Editing a nanobody against a helix-turn-helix regulator

The target is a helix-turn-helix transcriptional regulator from Bacillales, possibly one domain of it.

Target sequence: MDFTSTVKNILSQNGMKNAELARQAGYSSQHIHDLLSGDRRWNEDSMNKVCDVLGIKVNYQTTESNVEVINQVDCSH

Starting nanobody, numbered sequentially along the chain: QVQLVESGGGLVQVGGSLRLSCVVSGSIAFVGIPGWYRQAPGKRREMVADINVLGRTNYAGSVKGRFTISRDNAKKTSYLQMNNVKPEDTGVYYCRLRQGRDYWGQGTQVTVSS

Predicted starting complex, target first:
């Protein structure tokens, strides 16, 4: 599951609205809306701030032909 | 305002079991990382266990295999099941929620008697 879909599922399953995520991550509601709709690309700052709020981590496993993203515990600090 | 309230502490005999609960109240969605820390007299507060919103857990080595953390998102509650307790598990247990910032409970005493 990609990062955007993971975020959407967490919000939906836990009753967290985009506005609450935006406030806690330090973004506008429109900025979060655009990230989640695909109208805006994620960058290191937006991924880190959203991960910090949700308590998740994005990890890569890199091979010559593949990159795998693994959700993990704790984006703390 | 957000409050964390621990319950379930008390006296337990060596080898026994105890279950701690932490309820999160206030206008906050329960995502982030709830966890449990403990402090024995004269020692620093140490991590015991935490669990993220996806269910991934971490444990201190000293409690691995004996303690289990879980969460009930509908009740905004985390649990620490303490099995096969030892005298060194004695201390004040604090629940924590890391969600944008740190939230801490007031602590609940666990005393393991021989």
């Amino acid at each position: 599951m990609d990062f955007t879909s993971t975020v959407k599922n967490i919000l939906s399953q836990n009753g967290m609205k985009n506005a609450e995520l935006a406030r806690q991550a330090g973004y506008s509601s429109q900025h979060i809306h655009d990230l989640l709709s695909g109208d805006r690309r994620w960058n290191e700052d937006s991924m880190n701030k959203v991960c910090d709020v949700l308590g998740i981590k994005v990890n890569y496993q890199t091979t010559e032909s593949n990159v795998e993203v693994i959700n993990q515990v704790d984006c703390s600090h | 305002q957000v409050q964390l309230v621990e319950s379930g502490g008390g006296l337990v005999q060596v080898g026994g079991s105890l279950r701690l609960s932490c309820v999160v109240s206030g206008s906050i969605a329960f995502v982030g990382i709830p966890g449990w820390y403990r402090q024995a007299p004269g020692k620093r507060r140490e991590m015991v266990a935490d669990i993220n919103v996806l269910g991934r857990t971490n444990y201190a080595g000293s409690v691995k295999g004996r303690f289990t953390i879980s969460r009930d998102n509908a009740k905004k509650t985390s649990y620490l099941q303490m099995n096969n307790v030892k005298p060194e598990d004695t201390g004040v247990y604090y629940c924590r929620l890391r969600q944008g910032r740190d939230y801490w409970g007031q602590g609940t005493q666990v005393t393991v008697s021989s």

All structures and binding effects described here come from prediction rather than measurement.

The first step is Leu54→Tyr in the nanobody's CDR2, and the variant is a far poorer predicted binder. Leucine rests against the target's Ile10 and Ile56, a hydrophobic patch well suited to its greasy side chain. With tyrosine, the complex can no longer be modelled reliably, perhaps because the larger, rigid ring fits that patch badly. The starting design remains the template, the best design so far, on which each edit is made.

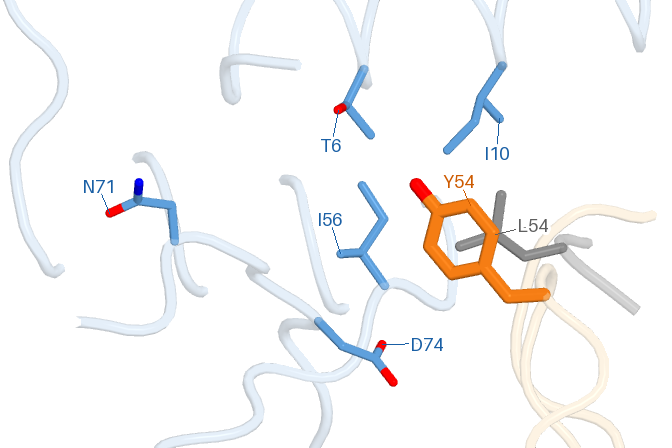
Leu54→Tyr near target Thr6, Ile10 and Ile56, with the old side chain in gray, the new one in orange and target residues in blue. In every panel, a dashed line is a polar contact in that particular model; the text counts only contacts that most of the models share.

Next comes Arg56→Tyr, also in CDR2, which ranks better. The arginine lies against target Val73, whereas the tyrosine leans on target Asn71. Farther away, Arg98 in the nanobody's CDR3 gains a salt bridge to target Asp52. The benefit may therefore come from how the whole nanobody settles rather than from the ring itself. Tyr56 joins the template.

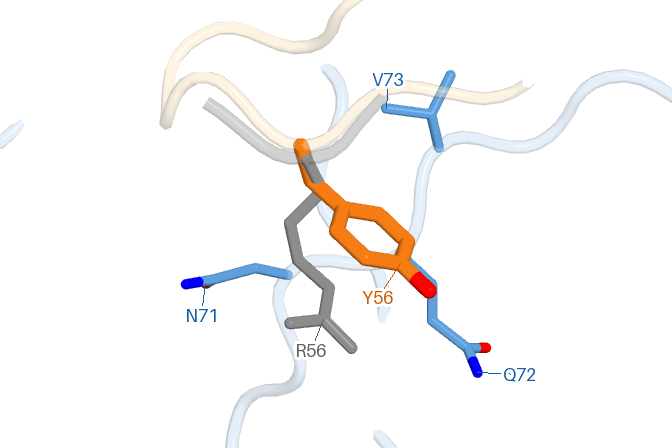
Arg56→Tyr beside target Asn71, Gln72 and Val73.

Asn52→Gly in CDR2 is computed to be favorable. Asparagine hydrogen-bonds to the backbone of target Gly55, while glycine only grazes Gly55 and Lys57. The nanobody's Leu54 also loses touch with target Ile56. In exchange, nanobody Gly32 forms a backbone hydrogen bond with target Val53, and target Lys57 gains both a contact with nanobody Ile33 and a salt bridge with nanobody Asp50. Removing the side chain seems to make room for a closer fit, and Gly52 is carried forward.

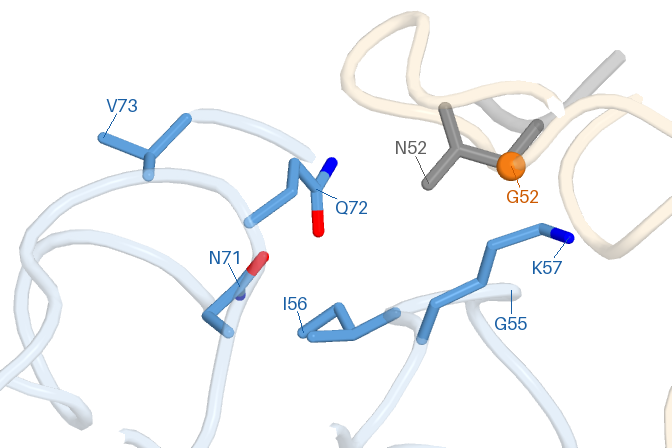
Asn52→Gly with target Gly55, Ile56, Lys57 and nearby residues.

With Arg98→Ile in CDR3, the design is predicted to bind much worse. Isoleucine is short and uncharged, so it cannot replace arginine's salt bridge to target Asp52, and no dependable binding arrangement emerges. The template keeps its arginine.

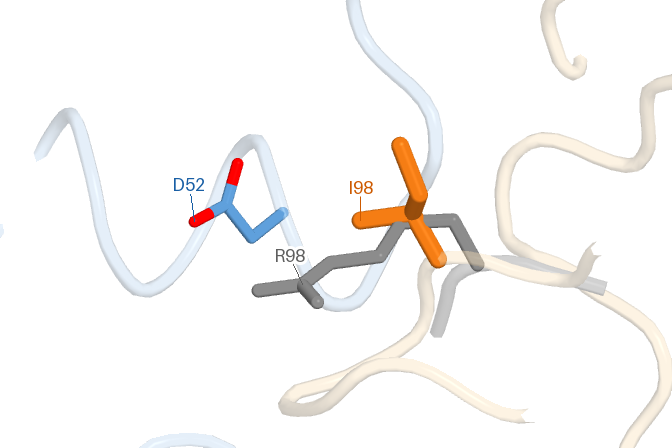
Arg98→Ile opposite target Asp52.

The following step, Ile51→Gln in CDR2, ranks far worse. Isoleucine makes no lasting contact with the target, and glutamine merely brushes target Lys57. The larger changes are elsewhere. Nanobody Ala29 loses its hold on target Met16 and Glu20, and nanobody Gly32 loses its backbone bond to target Val53. New contacts from the nanobody's Tyr56 and Arg98 do not compensate. This position usually faces a nanobody's core, so a polar residue may disturb the support beneath the loops.

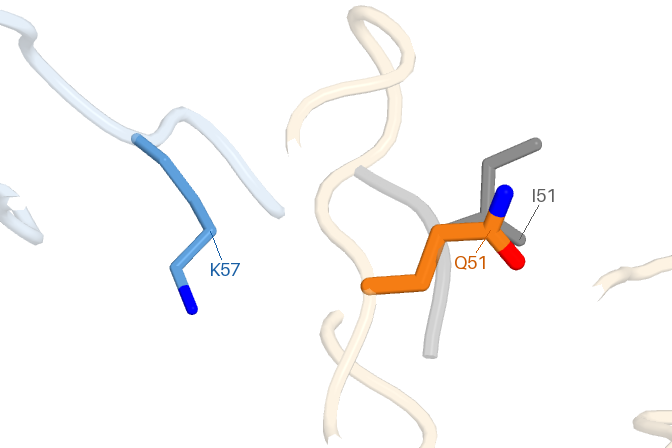
Ile51→Gln near target Lys57.

Asp50→Asn in CDR2 gives a much poorer predicted binder. The two side chains are nearly the same shape, but the amide has no charge, and the salt bridge to target Lys57 disappears with nothing in its place. Nanobody Asn58 also loses its hydrogen bond to that lysine, and nanobody Val53 parts from target Ile56. The negative charge appears to hold Lys57 where other contacts can form around it, so Asp50 stays.

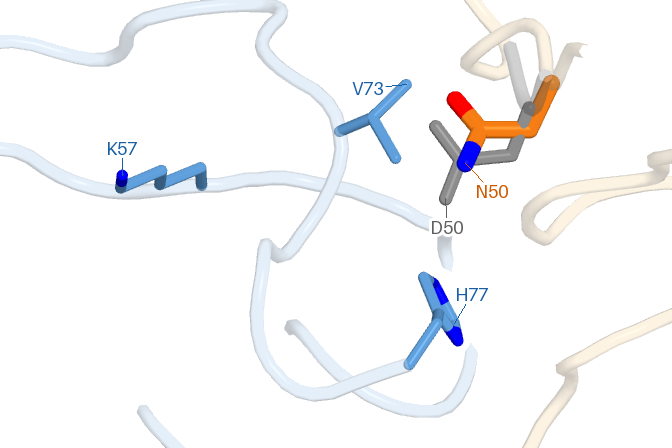
Asp50→Asn with target Lys57, Val73 and His77.

In CDR1, Gly32→Ser is computed to be strongly unfavorable. The glycine makes backbone hydrogen bonds with target Val53 and Leu54, at the end of a helix, whereas the serine variant has no trustworthy placement on the target. Such bonds need the two main chains to come close, and even a small side chain may get in the way.

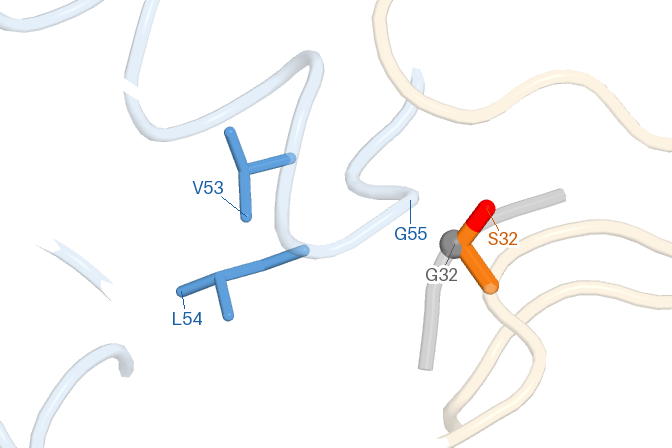
Gly32→Ser beside target Val53, Leu54 and Gly55.

Arg98→Gln returns to CDR3 and ranks far below the template. Glutamine is polar and can donate hydrogen bonds, yet it leaves the binding geometry as uncertain as isoleucine does. Both replacements lack arginine's charge and reach, which suggests that polarity alone cannot stand in for the salt bridge to target Asp52.

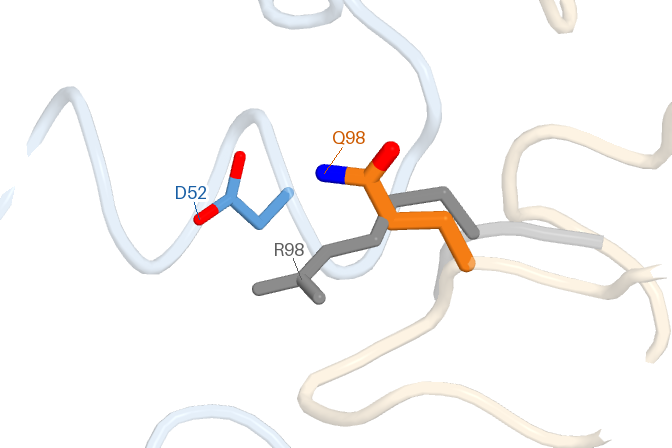
Arg98→Gln opposite target Asp52.

After Leu54→Ala in CDR2, the nanobody is predicted to bind far worse. Leucine's contact with target Ile10 is gone, and alanine only skims target Asn71. Nanobody Gly32 loses its backbone bonds to target Val53 and Leu54, and framework Asn73 loses its hydrogen bond to target Asn14. Taken with the tyrosine result, this points to a site that needs a medium-sized hydrophobic side chain to keep the nanobody seated.

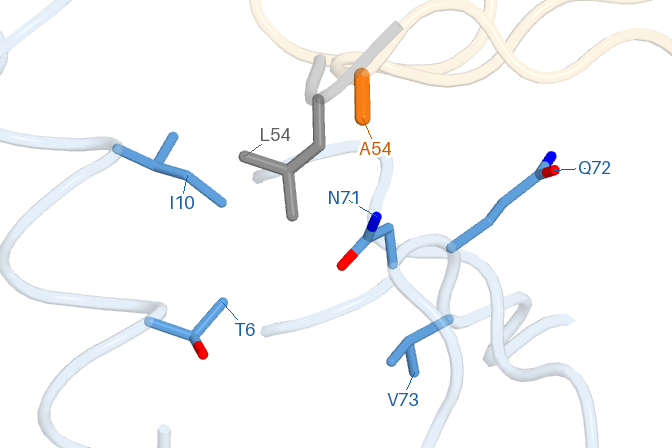
Leu54→Ala with target Thr6, Ile10 and Asn71 among the surrounding residues.

The next step, Ala29→Thr in CDR1, yields a better predicted binder. Alanine touches target Met16 and hydrogen-bonds through its backbone to target Glu20. Threonine keeps these interactions, adds a side-chain hydrogen bond to Glu20 and also nestles against target Asn14. Its hydroxyl and methyl groups plausibly suit a spot where an acid lies beside a hydrophobic methionine. The template now includes Thr29.

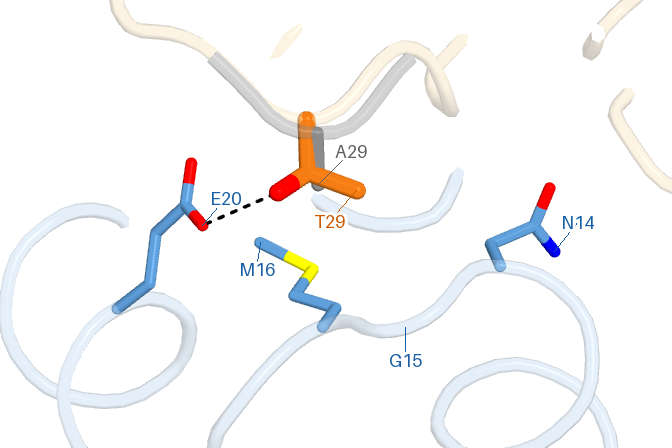
Ala29→Thr among target Asn14, Gly15, Met16 and Glu20.

Ile51→Leu in CDR2 ranks much worse. Isoleucine has only a glancing contact with target Lys57, yet the leucine variant cannot be placed on the target with any certainty. The contacts do not explain this. Since leucine is equally large and similarly hydrophobic, the difference may be one of shape inside the nanobody: isoleucine branches right next to the backbone, and leucine one carbon farther out.

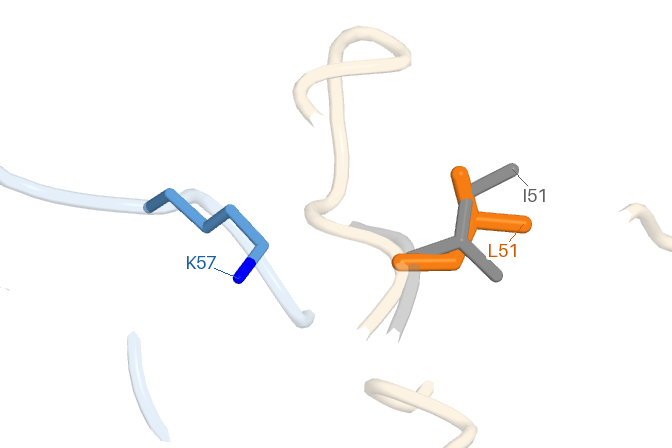
Ile51→Leu near target Lys57, with the variant laid onto the earlier design's pose.

Tyr56→His in CDR2 leaves predicted binding about the same. In the current template, the tyrosine only brushes target Lys57. Histidine makes a backbone hydrogen bond to that lysine, and both touches and hydrogen-bonds to target Gln72. These additions bring no clear benefit, possibly because exposed polar groups are served just as well by water. Tyr56 is retained.

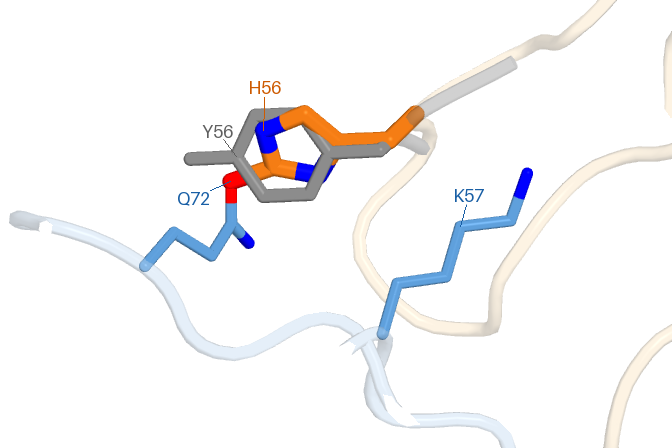
Tyr56→His beside target Lys57 and Gln72.

Gly32→Ala in CDR1 makes a far poorer predicted binder. Only a methyl group is added, but the glycine's backbone pairing with target Val53 and Leu54 gives way to an unreliable model of the complex. Serine's hydroxyl is thus unlikely to be the whole problem in the earlier step. Either there is no room here, or the loop needs a backbone conformation that only glycine adopts easily.

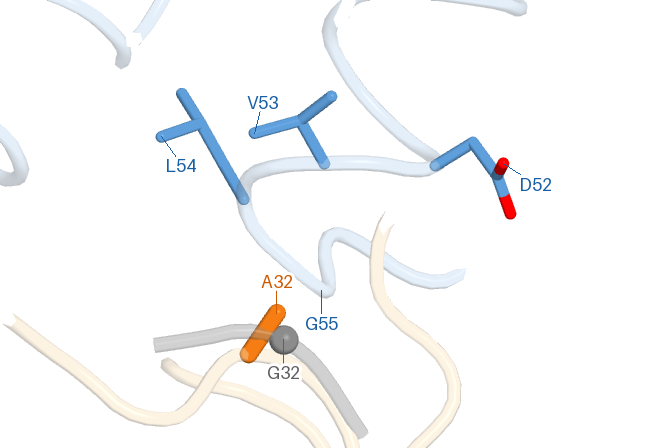
Gly32→Ala near target Asp52, Val53, Leu54 and Gly55, with the variant laid onto the earlier design's pose.

Back in CDR2, Gly52→Pro ranks worse. Proline presses on target Lys57, which glycine only grazes, and the nanobody's Leu54 gains a contact with target Ile56 and backbone bonds to target Gly55 and Lys57. However, nanobody Gly32 loses its bond to target Leu54, and nanobody Asn58 loses its bond to Lys57. The rigid ring seems to trade the existing fit for a less favorable one, so glycine stays.

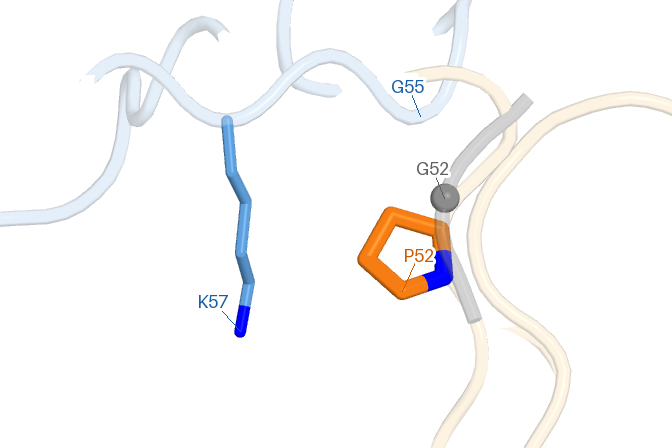
Gly52→Pro beside target Gly55 and Lys57.

Gly32→Glu in CDR1 is predicted to bind much worse. Glutamate brings bulk and charge to the point where glycine's backbone meets target Val53 and Leu54, and again no credible binding arrangement is found. Small, polar and charged replacements all fare alike, which suggests that the trouble is having a side chain at all.

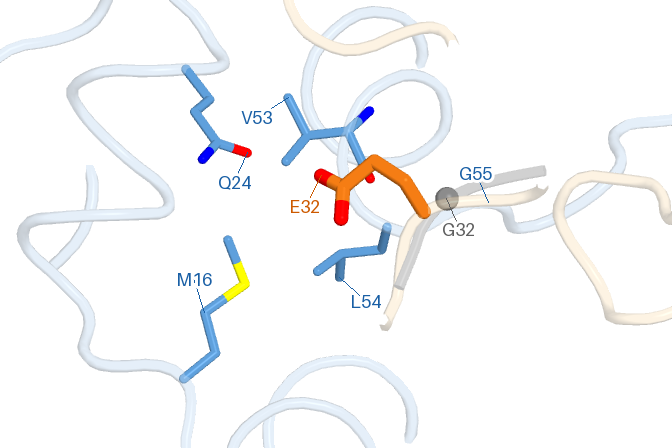
Gly32→Glu near target Val53, Leu54, Gly55, Met16 and Gln24, with the variant laid onto the earlier design's pose.

For Ile51→Val in CDR2, the computed effect is roughly neutral. Valine, like isoleucine, makes only faint contact with target Lys57. It also shares isoleucine's branch next to the backbone, which leucine and glutamine lack. That supports the idea that this position shapes the nanobody from within. With no gain, the template keeps Ile51.

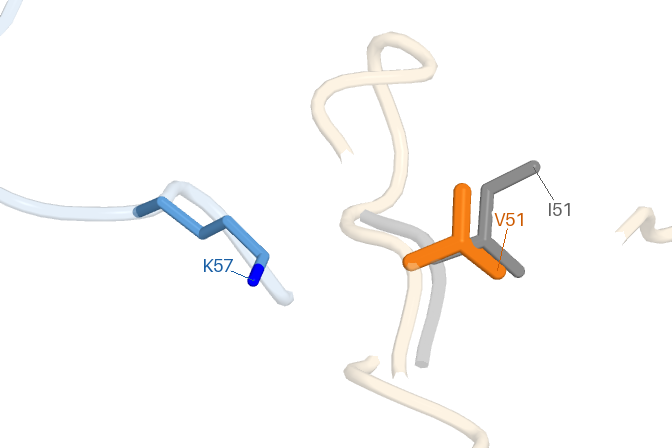
Ile51→Val near target Lys57.

Tyr56→Gly in CDR2 ranks about level with the template. The whole ring is removed, and a light touch on target Lys57 is all there is before or after. Since tyrosine, histidine and glycine perform similarly, the earlier gain here may owe more to removing arginine than to adding tyrosine, although the template has changed since then. Tyr56 remains.

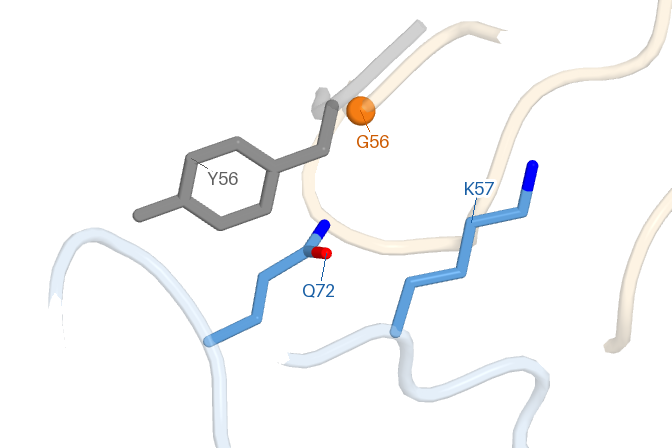
Tyr56→Gly beside target Lys57 and Gln72.

Gly52→Val in CDR2 is computed to be highly unfavorable. Valine sits against target Lys57 and Gln72, making fuller contact than glycine does. But nanobody Leu54 comes away from target Ile10, and nanobody Asn58 loses its hydrogen bond to Lys57, as it does with proline. Asparagine, proline and valine all rank below glycine, so a side chain here probably crowds out more useful interactions. The template is unchanged.

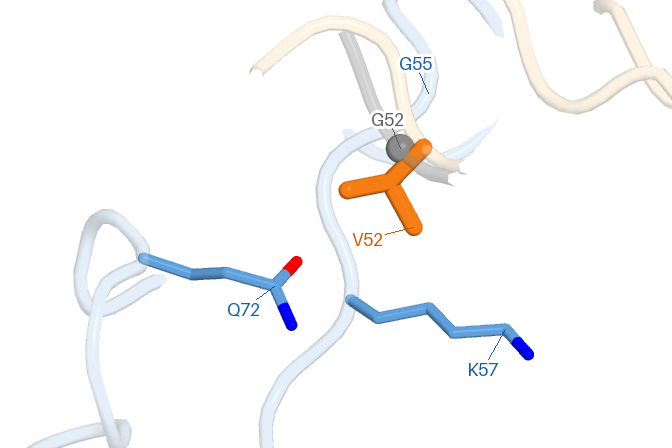
Gly52→Val with target Gly55, Lys57 and Gln72.

The best design overall carries Ala29→Thr, Asn52→Gly and Arg56→Tyr. It is predicted to bind far better than the starting nanobody, and its interface is modelled with confidence.

Final sequence: QVQLVESGGGLVQVGGSLRLSCVVSGSITFVGIPGWYRQAPGKRREMVADIGVLGYTNYAGSVKGRFTISRDNAKKTSYLQMNNVKPEDTGVYYCRLRQGRDYWGQGTQVTVSS

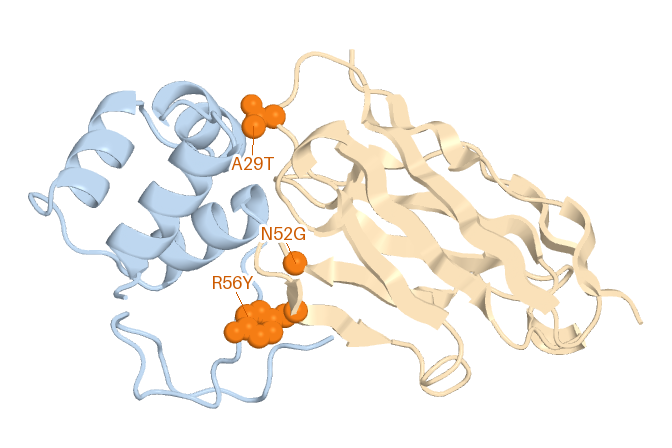
The whole final complex, with the target in pale blue, the nanobody in pale orange and the side chains that differ from the start as orange spheres.

The predictions favor a binder that fits closely along the target's Asp52 to Lys57, where a helix runs into a loop, with a complementary charge at each end. On the nanobody, that means positively charged Arg98 for target Asp52, and negatively charged Asp50, joined by Asn58, for target Lys57. Between them, the nanobody's Gly32, Val53 and Gly100 pair backbone to backbone with the target. Glycine is preferred at nanobody positions 32 and 52, apparently because it permits this close approach.

Around that stretch, the predictions favor moderately sized hydrophobic residues, with nanobody Leu54 and Val53 covering target Ile10, and a small hydrogen-bond donor, Thr29, facing target Glu20. The nanobody's Val31, Ile33, Asn73 and Gln99 also make contacts, though no edit tests them. Position 51 of the nanobody does best with isoleucine or valine, while position 56 accepts tyrosine, histidine or glycine.

The edits to avoid, by these predictions, are those that neutralize either salt bridge, add a side chain at nanobody position 32 or 52, make its Leu54 much larger or smaller, or put leucine or glutamine at position 51. A new contact is of little use when it displaces the ones that seat the binder.